Changes to a minibinder against a DUF1795 domain-containing protein

The target is a DUF1795 domain-containing protein from Betaproteobacteria.

Target sequence: MHNDTDRIHFHEGSIALPPGFEDRTTNLFVPTDPATQPNLSVARDWLKDGEALAAYVDRQLGVLKARMPGHRLLSRQAEQLGPDARVLDGERIDATYRSGSQTIRQRQAVFVVAPRRALIFTASSPAALDEAFEAFWRAWLGGYRSPDSPQDSSPNHPD

Starting binder sequence: LKEQILALLARIRREFPGLQAQVVTSMVVHFFQEYGDGDDNEEAAEEFLEELREIYERWKAGQ

Backbone model:
Amino acid sequence: MHNDTDRIHFHEGSIALPPGFEDRTTNLFVPTDPATQPNLSVARDWLKDGEALAAYVDRQLGVLKARMPGHRLLSRQAEQLGPDARVLDGERIDATYRSGSQTIRQRQAVFVVAPRRALIFTASSPAALDEAFEAFWRAWLGGYRSPDSPQDSSPNHPD
Amino acid sequence: LKEQILALLARIRREFPGLQAQVVTSMVVHFFQEYGDGDDNEEAAEEFLEELREIYERWKAGQ
């Protein structure tokens, strides 16, 4: 039996997770102009016990390459999450796939943010990932703050 | 029809979490952004639902 100590937290509050349910929380952020701005998401997953991040990404890409019609891997490289002083290292995947009559460009970045806990940042767009997107992507990931990070770096002091 | 698309998405997200789920999630979001929730897009929605079913079956077969 699941008890009240297993709460799911979000910006507006928290709720107890009922017994027999898994938390598949995904944050989805949609633009006001989807023709020119990407859709964004933040998702969570678990690595297997002892699984390195690279192996996790290998496993996930294996299914996509074998079982996703029209999926094409463009690049896989290192990526960083967070502000310059406290970055986390992870992996970045650029790919395209077909969705109906559209070709969708997608960037996914994966970071291990706690033991075996993957955090996945995804941007997708029917438009090319141009220089404006690159600046946007960098700023987005650069704004990440871990739960232990200060929210405000102002020199202000409490009374 | 939109309910069937969302139900299949939920099933895919449950069974294929992580990077895989986010691919299909993005497909669904882009579909609704392109065609909206308008009534005159029912044929496109039927075709899209069948595309998702094929993806799901291929992914399930590879387990």

All structures and binding outcomes here are computed predictions, untested by experiment.

1. Q: Is a candidate with leucine 19 to phenylalanine and tryptophan 59 to tyrosine a stronger or weaker binder than the starting design? A: Stronger, by prediction. In binder helix 2, Phe19 keeps leucine's packing against target Gln60, Gln108 and Ile120 and also reaches Val57, Leu64, Ile93 and Val110. In helix 3, Tyr59 rests on target Val63 and Arg67, giving up tryptophan's contacts with Leu64 and Met68 and its hydrogen bond to the Arg67 backbone. Phenylalanine plausibly fills a largely nonpolar pocket better, though neither change is tested alone. This candidate becomes the incumbent, the best design so far and the basis for further changes.

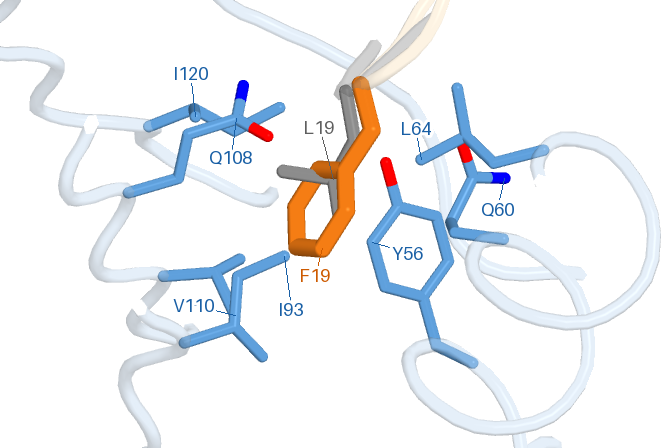
Leucine 19 to phenylalanine, with the old side chain gray, the new one orange, and target residues including Gln60, Ile93 and Val110 blue. Only one of the repeated predictions is pictured each time, with dashes for its possible hydrogen bonds; the discussion ignores those that don't recur across predictions.

2. Q: Do glutamine 20 to methionine and glutamine 22 to asparagine damage binding to the target? A: They don't; predicted binding improves. Both lie in binder helix 2. Met20 retains contact with target Val63 and Leu64 and extends to Arg67 and Met68, a patch that should suit a flexible, nonpolar chain. The shorter Asn22 leaves target Ser41 and Ala43 to hydrogen-bond with Gln108 and, through its backbone, Gln106. Either change could be responsible, and both join the incumbent.

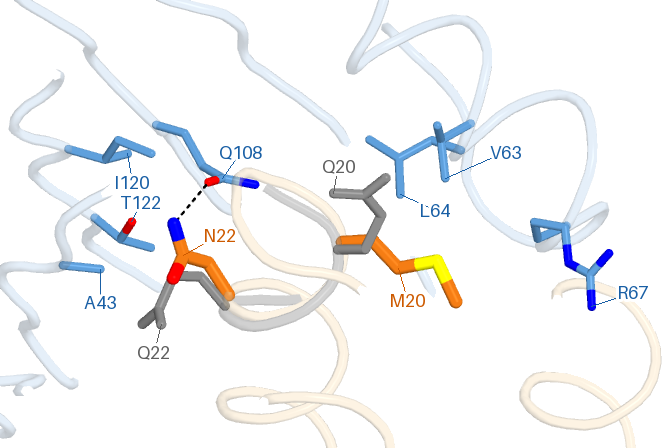
Glutamine 20 to methionine and glutamine 22 to asparagine, with target Val63, Leu64, Arg67 and Gln108.

3. Q: Is binding gained or reduced with methionine 27 to glutamate and histidine 30 to aspartate? A: Greatly reduced, in the model. In binder helix 2, Glu27 hydrogen-bonds to target Tyr97 and Ser99 but loses methionine's contact with Met68. Asp30 keeps a hydrogen bond to target Asn39 while losing histidine's hold on Ile104, Ser124 and Ser125. Lost packing and the cost of partly burying acids are likely causes. The incumbent stays.

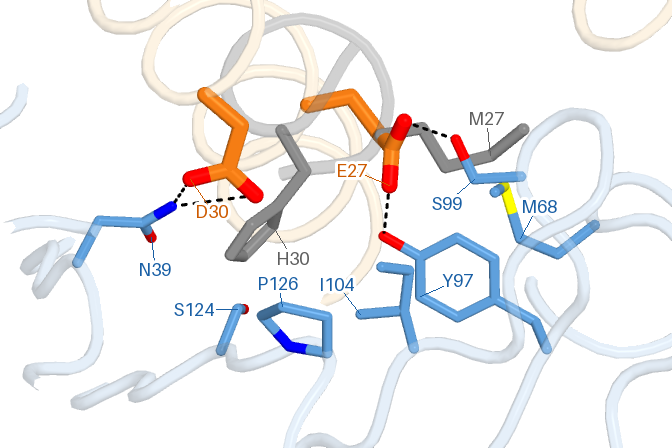
Methionine 27 to glutamate and histidine 30 to aspartate, with target Asn39, Met68, Tyr97 and Ser124.

4. Q: Do glutamate 34 to arginine and tyrosine 35 to isoleucine tend to improve or spoil binding? A: They tend to spoil it, as modelled. In binder helix 2, Glu34 hydrogen-bonds to the side chain and backbone of target Ser101, whereas Arg34 bonds only to Gln102. Binder Tyr35 grazes the same target loop, and Ile35 makes no lasting contact. A looser hold on this loop may explain the decline, and neither change is kept.

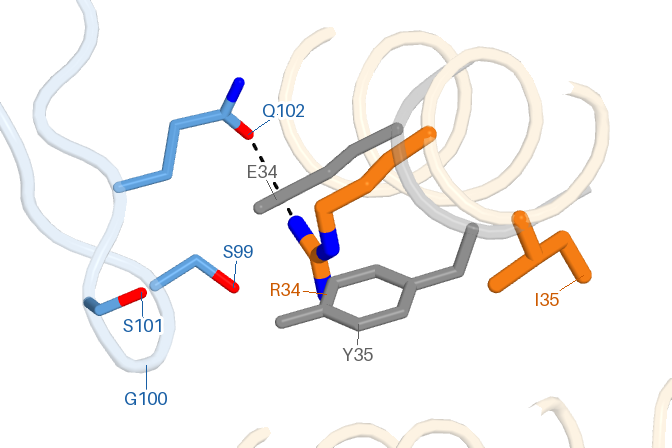
Glutamate 34 to arginine and tyrosine 35 to isoleucine, with target Gly100, Ser101 and Gln102.

5. Q: Do arginine 13 to isoleucine and glutamate 51 to leucine weaken or strengthen the binder's grip? A: They weaken its predicted grip sharply. In binder helix 1, Ile13 loses arginine's hydrogen bond to target Thr26, though its backbone bonds to Arg24. In helix 3, Glu51 only brushes target Arg98, while Leu51 settles against Met68 and Pro69. Binder Met20 also loses target Val63 and Arg67. The interface may shift unfavorably, but the contacts do not single out a cause. The incumbent stands.

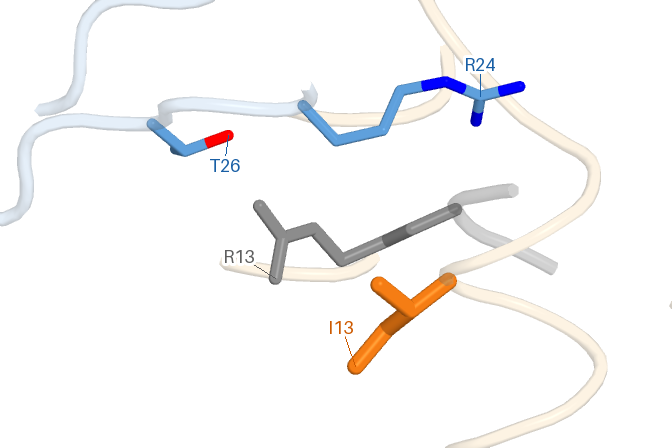
Arginine 13 to isoleucine, with target Arg24 and Thr26.

6. Q: Does binding survive glycine 18 to valine intact? A: Yes, and it is predicted to improve. At the start of binder helix 2, Gly18 offers just a backbone hydrogen bond to target Asp45. Val18 lies against Asp45 and Ile120, and its backbone bonds to target Gln60. The added side chain probably fills space that glycine leaves empty, and may also stiffen the backbone. Val18 joins the incumbent.

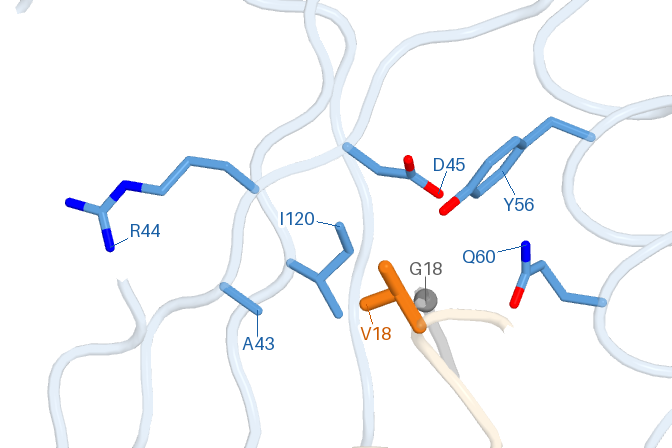
Glycine 18 to valine, with target Asp45, Gln60 and Ile120.

7. Q: Is the methionine 20 to arginine candidate a stronger or weaker binder than the incumbent? A: Weaker, by prediction. Binder Arg20 still meets target Leu64 and Met68 and adds hydrogen bonds to the backbones of Val63 and Ala66, but loses contact with Arg67. Binder Arg58 also leaves target Arg67 and Pro69. The new bonds apparently fail to repay placing a positive charge on a nonpolar patch beside a target arginine. Met20 stays.

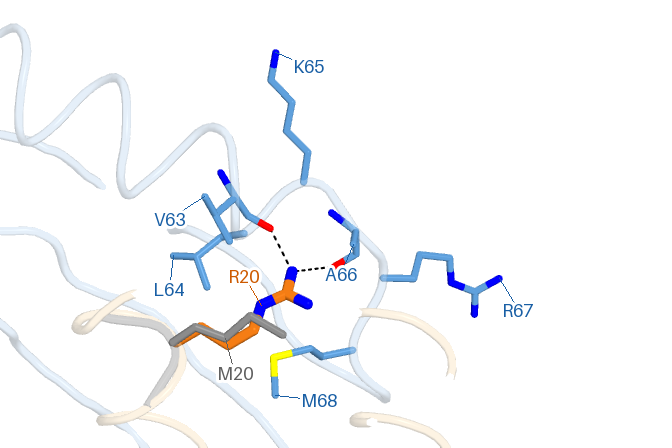
Methionine 20 to arginine, with target Val63, Leu64, Ala66, Arg67 and Met68.

8. Q: Does phenylalanine 48 to methionine damage binding? A: It doesn't; computed binding is stable. From binder helix 3, either side chain only skims target Ser99 and Gly100, so this nonpolar swap probably has little interface to affect. The incumbent keeps Phe48.

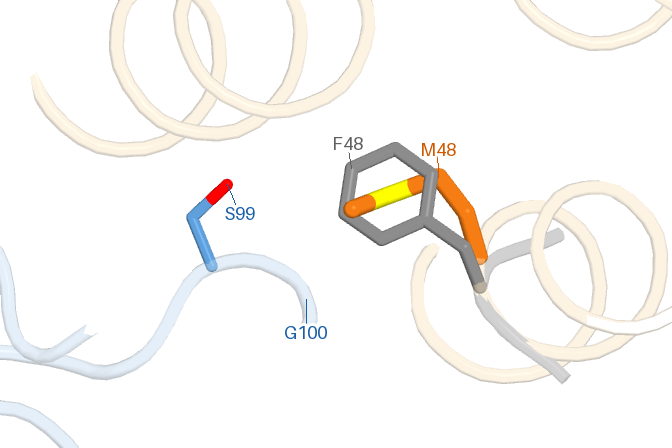
Phenylalanine 48 to methionine, with target Ser99 and Gly100.

9. Q: Is binding gained or reduced with arginine 58 to valine? A: Neither; the prediction is about unchanged. In binder helix 3, Arg58 leans on target Arg67 and Pro69, while the shorter valine reaches only Arg67. The charge and the Pro69 contact both seem dispensable, but with no gain, Arg58 remains.

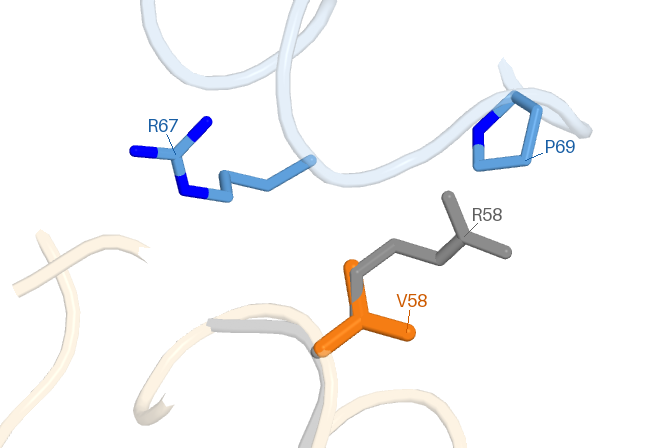
Arginine 58 to valine, with target Arg67 and Pro69.

10. Q: Do valine 18 to asparagine and serine 26 to phenylalanine tend to improve or spoil binding? A: They are predicted to spoil it. Binder Asn18 hydrogen-bonds to target Arg24 and the Arg44 backbone but loses Ile120 and Gln60. Midway along helix 2, Phe26 trades serine's hydrogen bonds with target Tyr97 and Ser124 for packing against Leu28, Asn39, Leu40, Ser41 and Thr122. The ring may crowd a site suited to a small polar residue, although losing valine could also matter. Both changes are dropped.

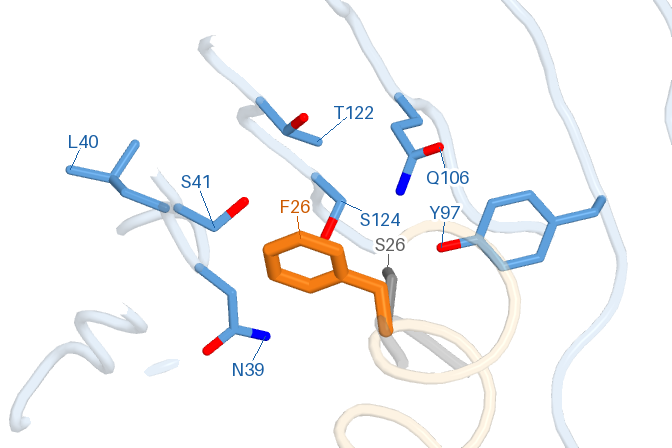
Serine 26 to phenylalanine, with target Asn39, Ser41, Tyr97, Thr122 and Ser124.

11. Q: Do glutamine 33 to arginine and glutamate 34 to glutamine weaken or strengthen the grip? A: They weaken it greatly, in the model. In binder helix 2, Arg33 stays against target Pro34 but exchanges a hydrogen bond to Asn39 for one to the Pro31 backbone. Gln34 loses glutamate's bonds to target Ser101. As in candidate 4, the backbones of binder Met27 and Phe31 also let go of target Ser99. This suggests that Glu34 secures the loop, though it is never changed alone. The incumbent holds.

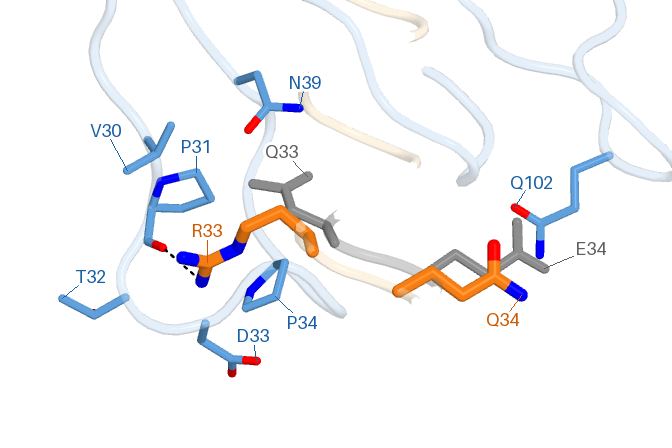
Glutamine 33 to arginine and glutamate 34 to glutamine, with target Pro31, Pro34, Asn39 and Gln102.

12. Q: Does binding survive valine 18 to arginine intact? A: Yes, essentially intact, as computed. Binder Arg18 keeps the contact with target Asp45 and the backbone bond to Gln60. It loses Ile120 and approaches the like charge of target Arg24, but gains Ala43 and a hydrogen bond to the Arg44 backbone. These effects may cancel, and Val18 is retained.

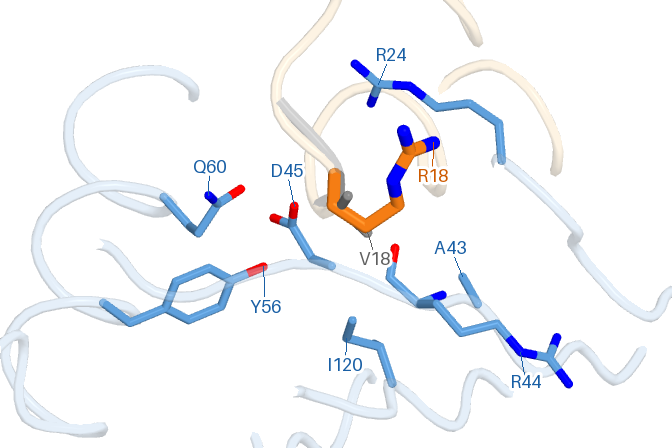
Valine 18 to arginine, with target Arg24, Ala43, Arg44 and Asp45.

13. Q: Is the tyrosine 59 to phenylalanine candidate a stronger or weaker binder than the incumbent? A: Neither; it is predicted to be about on par. Either ring rests on target Val63, so the binder's tyrosine hydroxyl appears to add little. Tyr59 stays.

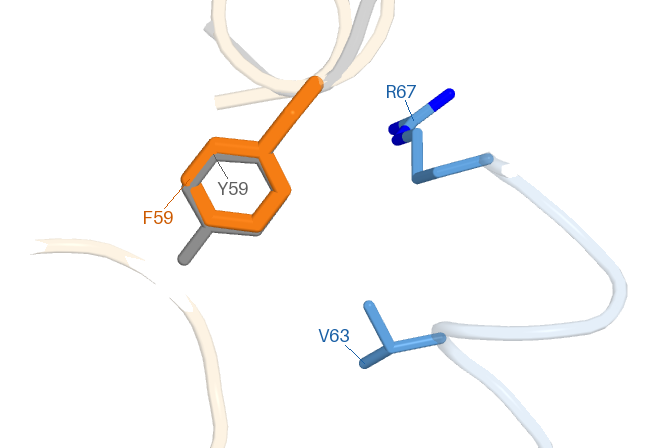
Tyrosine 59 to phenylalanine, with target Val63 and Arg67.

14. Q: Do arginine 14 to proline and methionine 27 to phenylalanine damage binding? A: They do; modelled binding suffers. Binder Pro14 preserves the backbone bond to target Arg24, but proline may strain helix 1. Phe27 keeps methionine's packing partners and adds target Arg98 and Ile104, yet loses the backbone bond to Ser99, and binder Ser26 stops bonding to target Tyr97. Either the proline or the rigid ring could be responsible, and neither is kept.

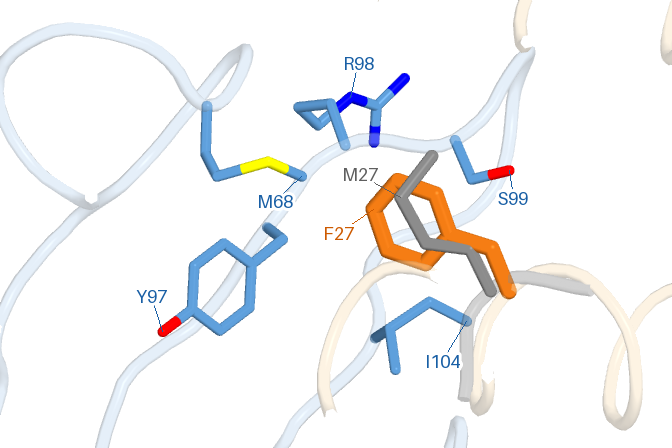
Methionine 27 to phenylalanine, with target Met68, Tyr97, Arg98, Ser99 and Ile104.

15. Q: Is binding gained or reduced with phenylalanine 19 to serine? A: Severely reduced, by prediction. Binder Ser19 hydrogen-bonds to target Gln60 and touches Leu64, but the ring's contacts with Tyr56, Val57, Ile93, Gln108, Val110 and Ile120 vanish. Because the change is made alone, it is good evidence that this pocket needs nonpolar bulk. Phe19 remains.

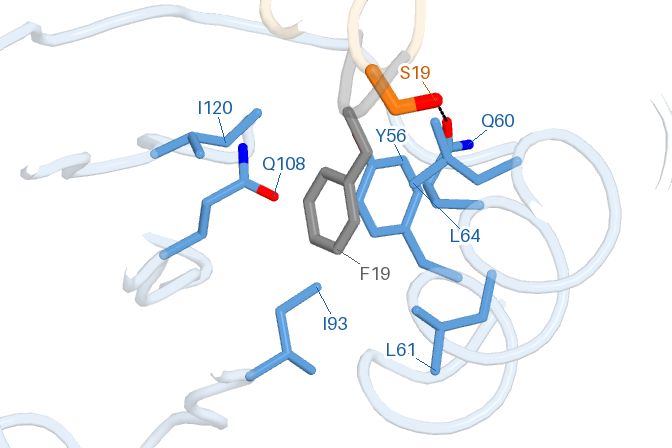
Phenylalanine 19 to serine, with target Tyr56, Gln60, Ile93, Gln108 and Ile120.

16. Q: Do arginine 13 to proline and isoleucine 55 to valine tend to improve or spoil binding? A: They spoil it badly, in the model. Binder Pro13 loses the hydrogen bond to target Thr26 and finds no stable partner. In helix 3, Val55 sits against target Met68, which isoleucine only grazes. These modest differences hardly explain so large a drop; proline may instead distort helix 1. The incumbent stands.

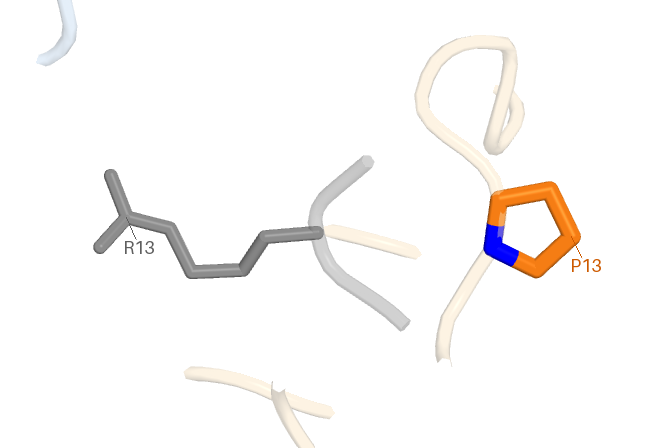
Arginine 13 to proline, with the old binder laid onto the new pose and no target residue near enough to draw.

17. Q: Does arginine 14 to alanine weaken or strengthen the grip? A: Neither; the predicted grip is essentially unchanged. This helix 1 position of the binder bonds to target Arg24 through its backbone, which alanine does too, so the long side chain seems unnecessary. Arg14 is retained.

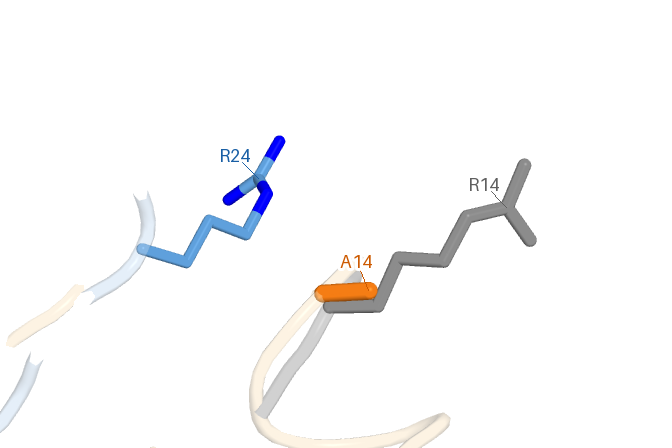
Arginine 14 to alanine, with target Arg24.

18. Q: Does binding survive arginine 13 to glutamate intact? A: Yes, it is computed to be about the same. Binder Glu13 gives up the hydrogen bond to target Thr26 and makes a backbone bond to Arg24. Since even charge reversal is tolerated, losing arginine is unlikely by itself to explain candidates 5 and 16. Their particular replacements, both less helix-friendly than glutamate, or their accompanying changes are likelier causes. The incumbent keeps Arg13.

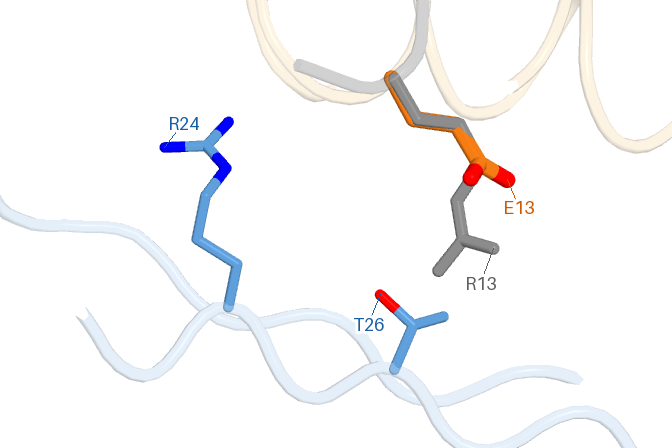
Arginine 13 to glutamate, with target Arg24 and Thr26.

19. Q: Is a candidate with valine 29 to phenylalanine and histidine 30 to glutamine a stronger or weaker binder than the incumbent? A: Far weaker, by prediction. In binder helix 2, Phe29 keeps valine's contact with target Leu28 and adds Asn39. Gln30 touches target Ile104 and Pro126 but lacks histidine's hydrogen bonds to Asn39 and Ser124. Together with candidate 3, this points to His30 as an anchor, although crowding by Phe29 cannot be excluded. Neither change is kept.

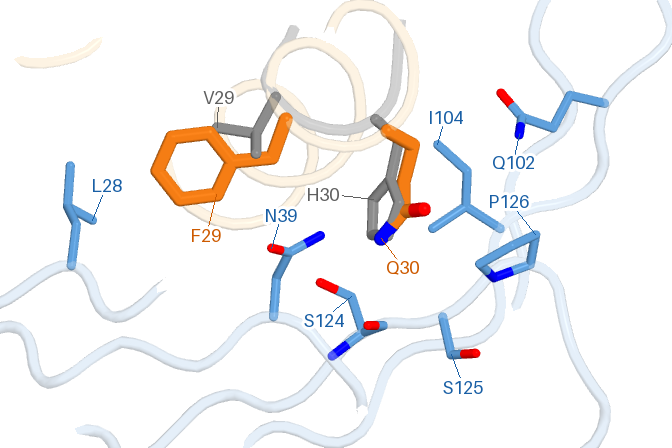
Valine 29 to phenylalanine and histidine 30 to glutamine, with target Leu28, Asn39, Ile104 and Ser124.

The best design overall is candidate 6, which has a confidently modelled interface and is predicted to bind far better than the start. It carries glycine 18 to valine, leucine 19 to phenylalanine, glutamine 20 to methionine, glutamine 22 to asparagine and tryptophan 59 to tyrosine.

Final binder sequence: LKEQILALLARIRREFPVFMANVVTSMVVHFFQEYGDGDDNEEAAEEFLEELREIYERYKAGQ

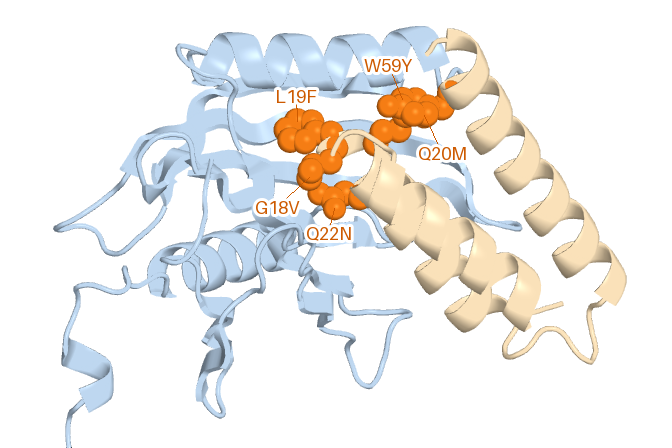
The final complex, with the target pale blue, the binder pale orange and the side chains that differ from the start as orange spheres.

The predictions favor an interface carried by binder helix 2. Single changes give the clearest support for a large nonpolar ring at position 19, in the target pocket around Ile93, Val110 and Ile120. They also favor methionine over arginine at 20, against target Leu64 and Met68, and a side chain in place of glycine at 18, where valine and arginine serve about equally.

Paired changes suggest, less firmly, keeping a small polar serine at binder position 26, a flexible methionine at 27, histidine at 30 to bridge target Asn39 and Ser124, and glutamate at 34 to hold target Ser101. Binder positions 13, 14, 48, 58 and 59 each tolerate a replacement without predicted gain. The models argue against emptying the pocket at 19 or adding positive charge at 20 and, more tentatively, against acids at 27 and 30, proline in helix 1, and bulky rings at 26 or 27 that add packing at the expense of hydrogen bonds.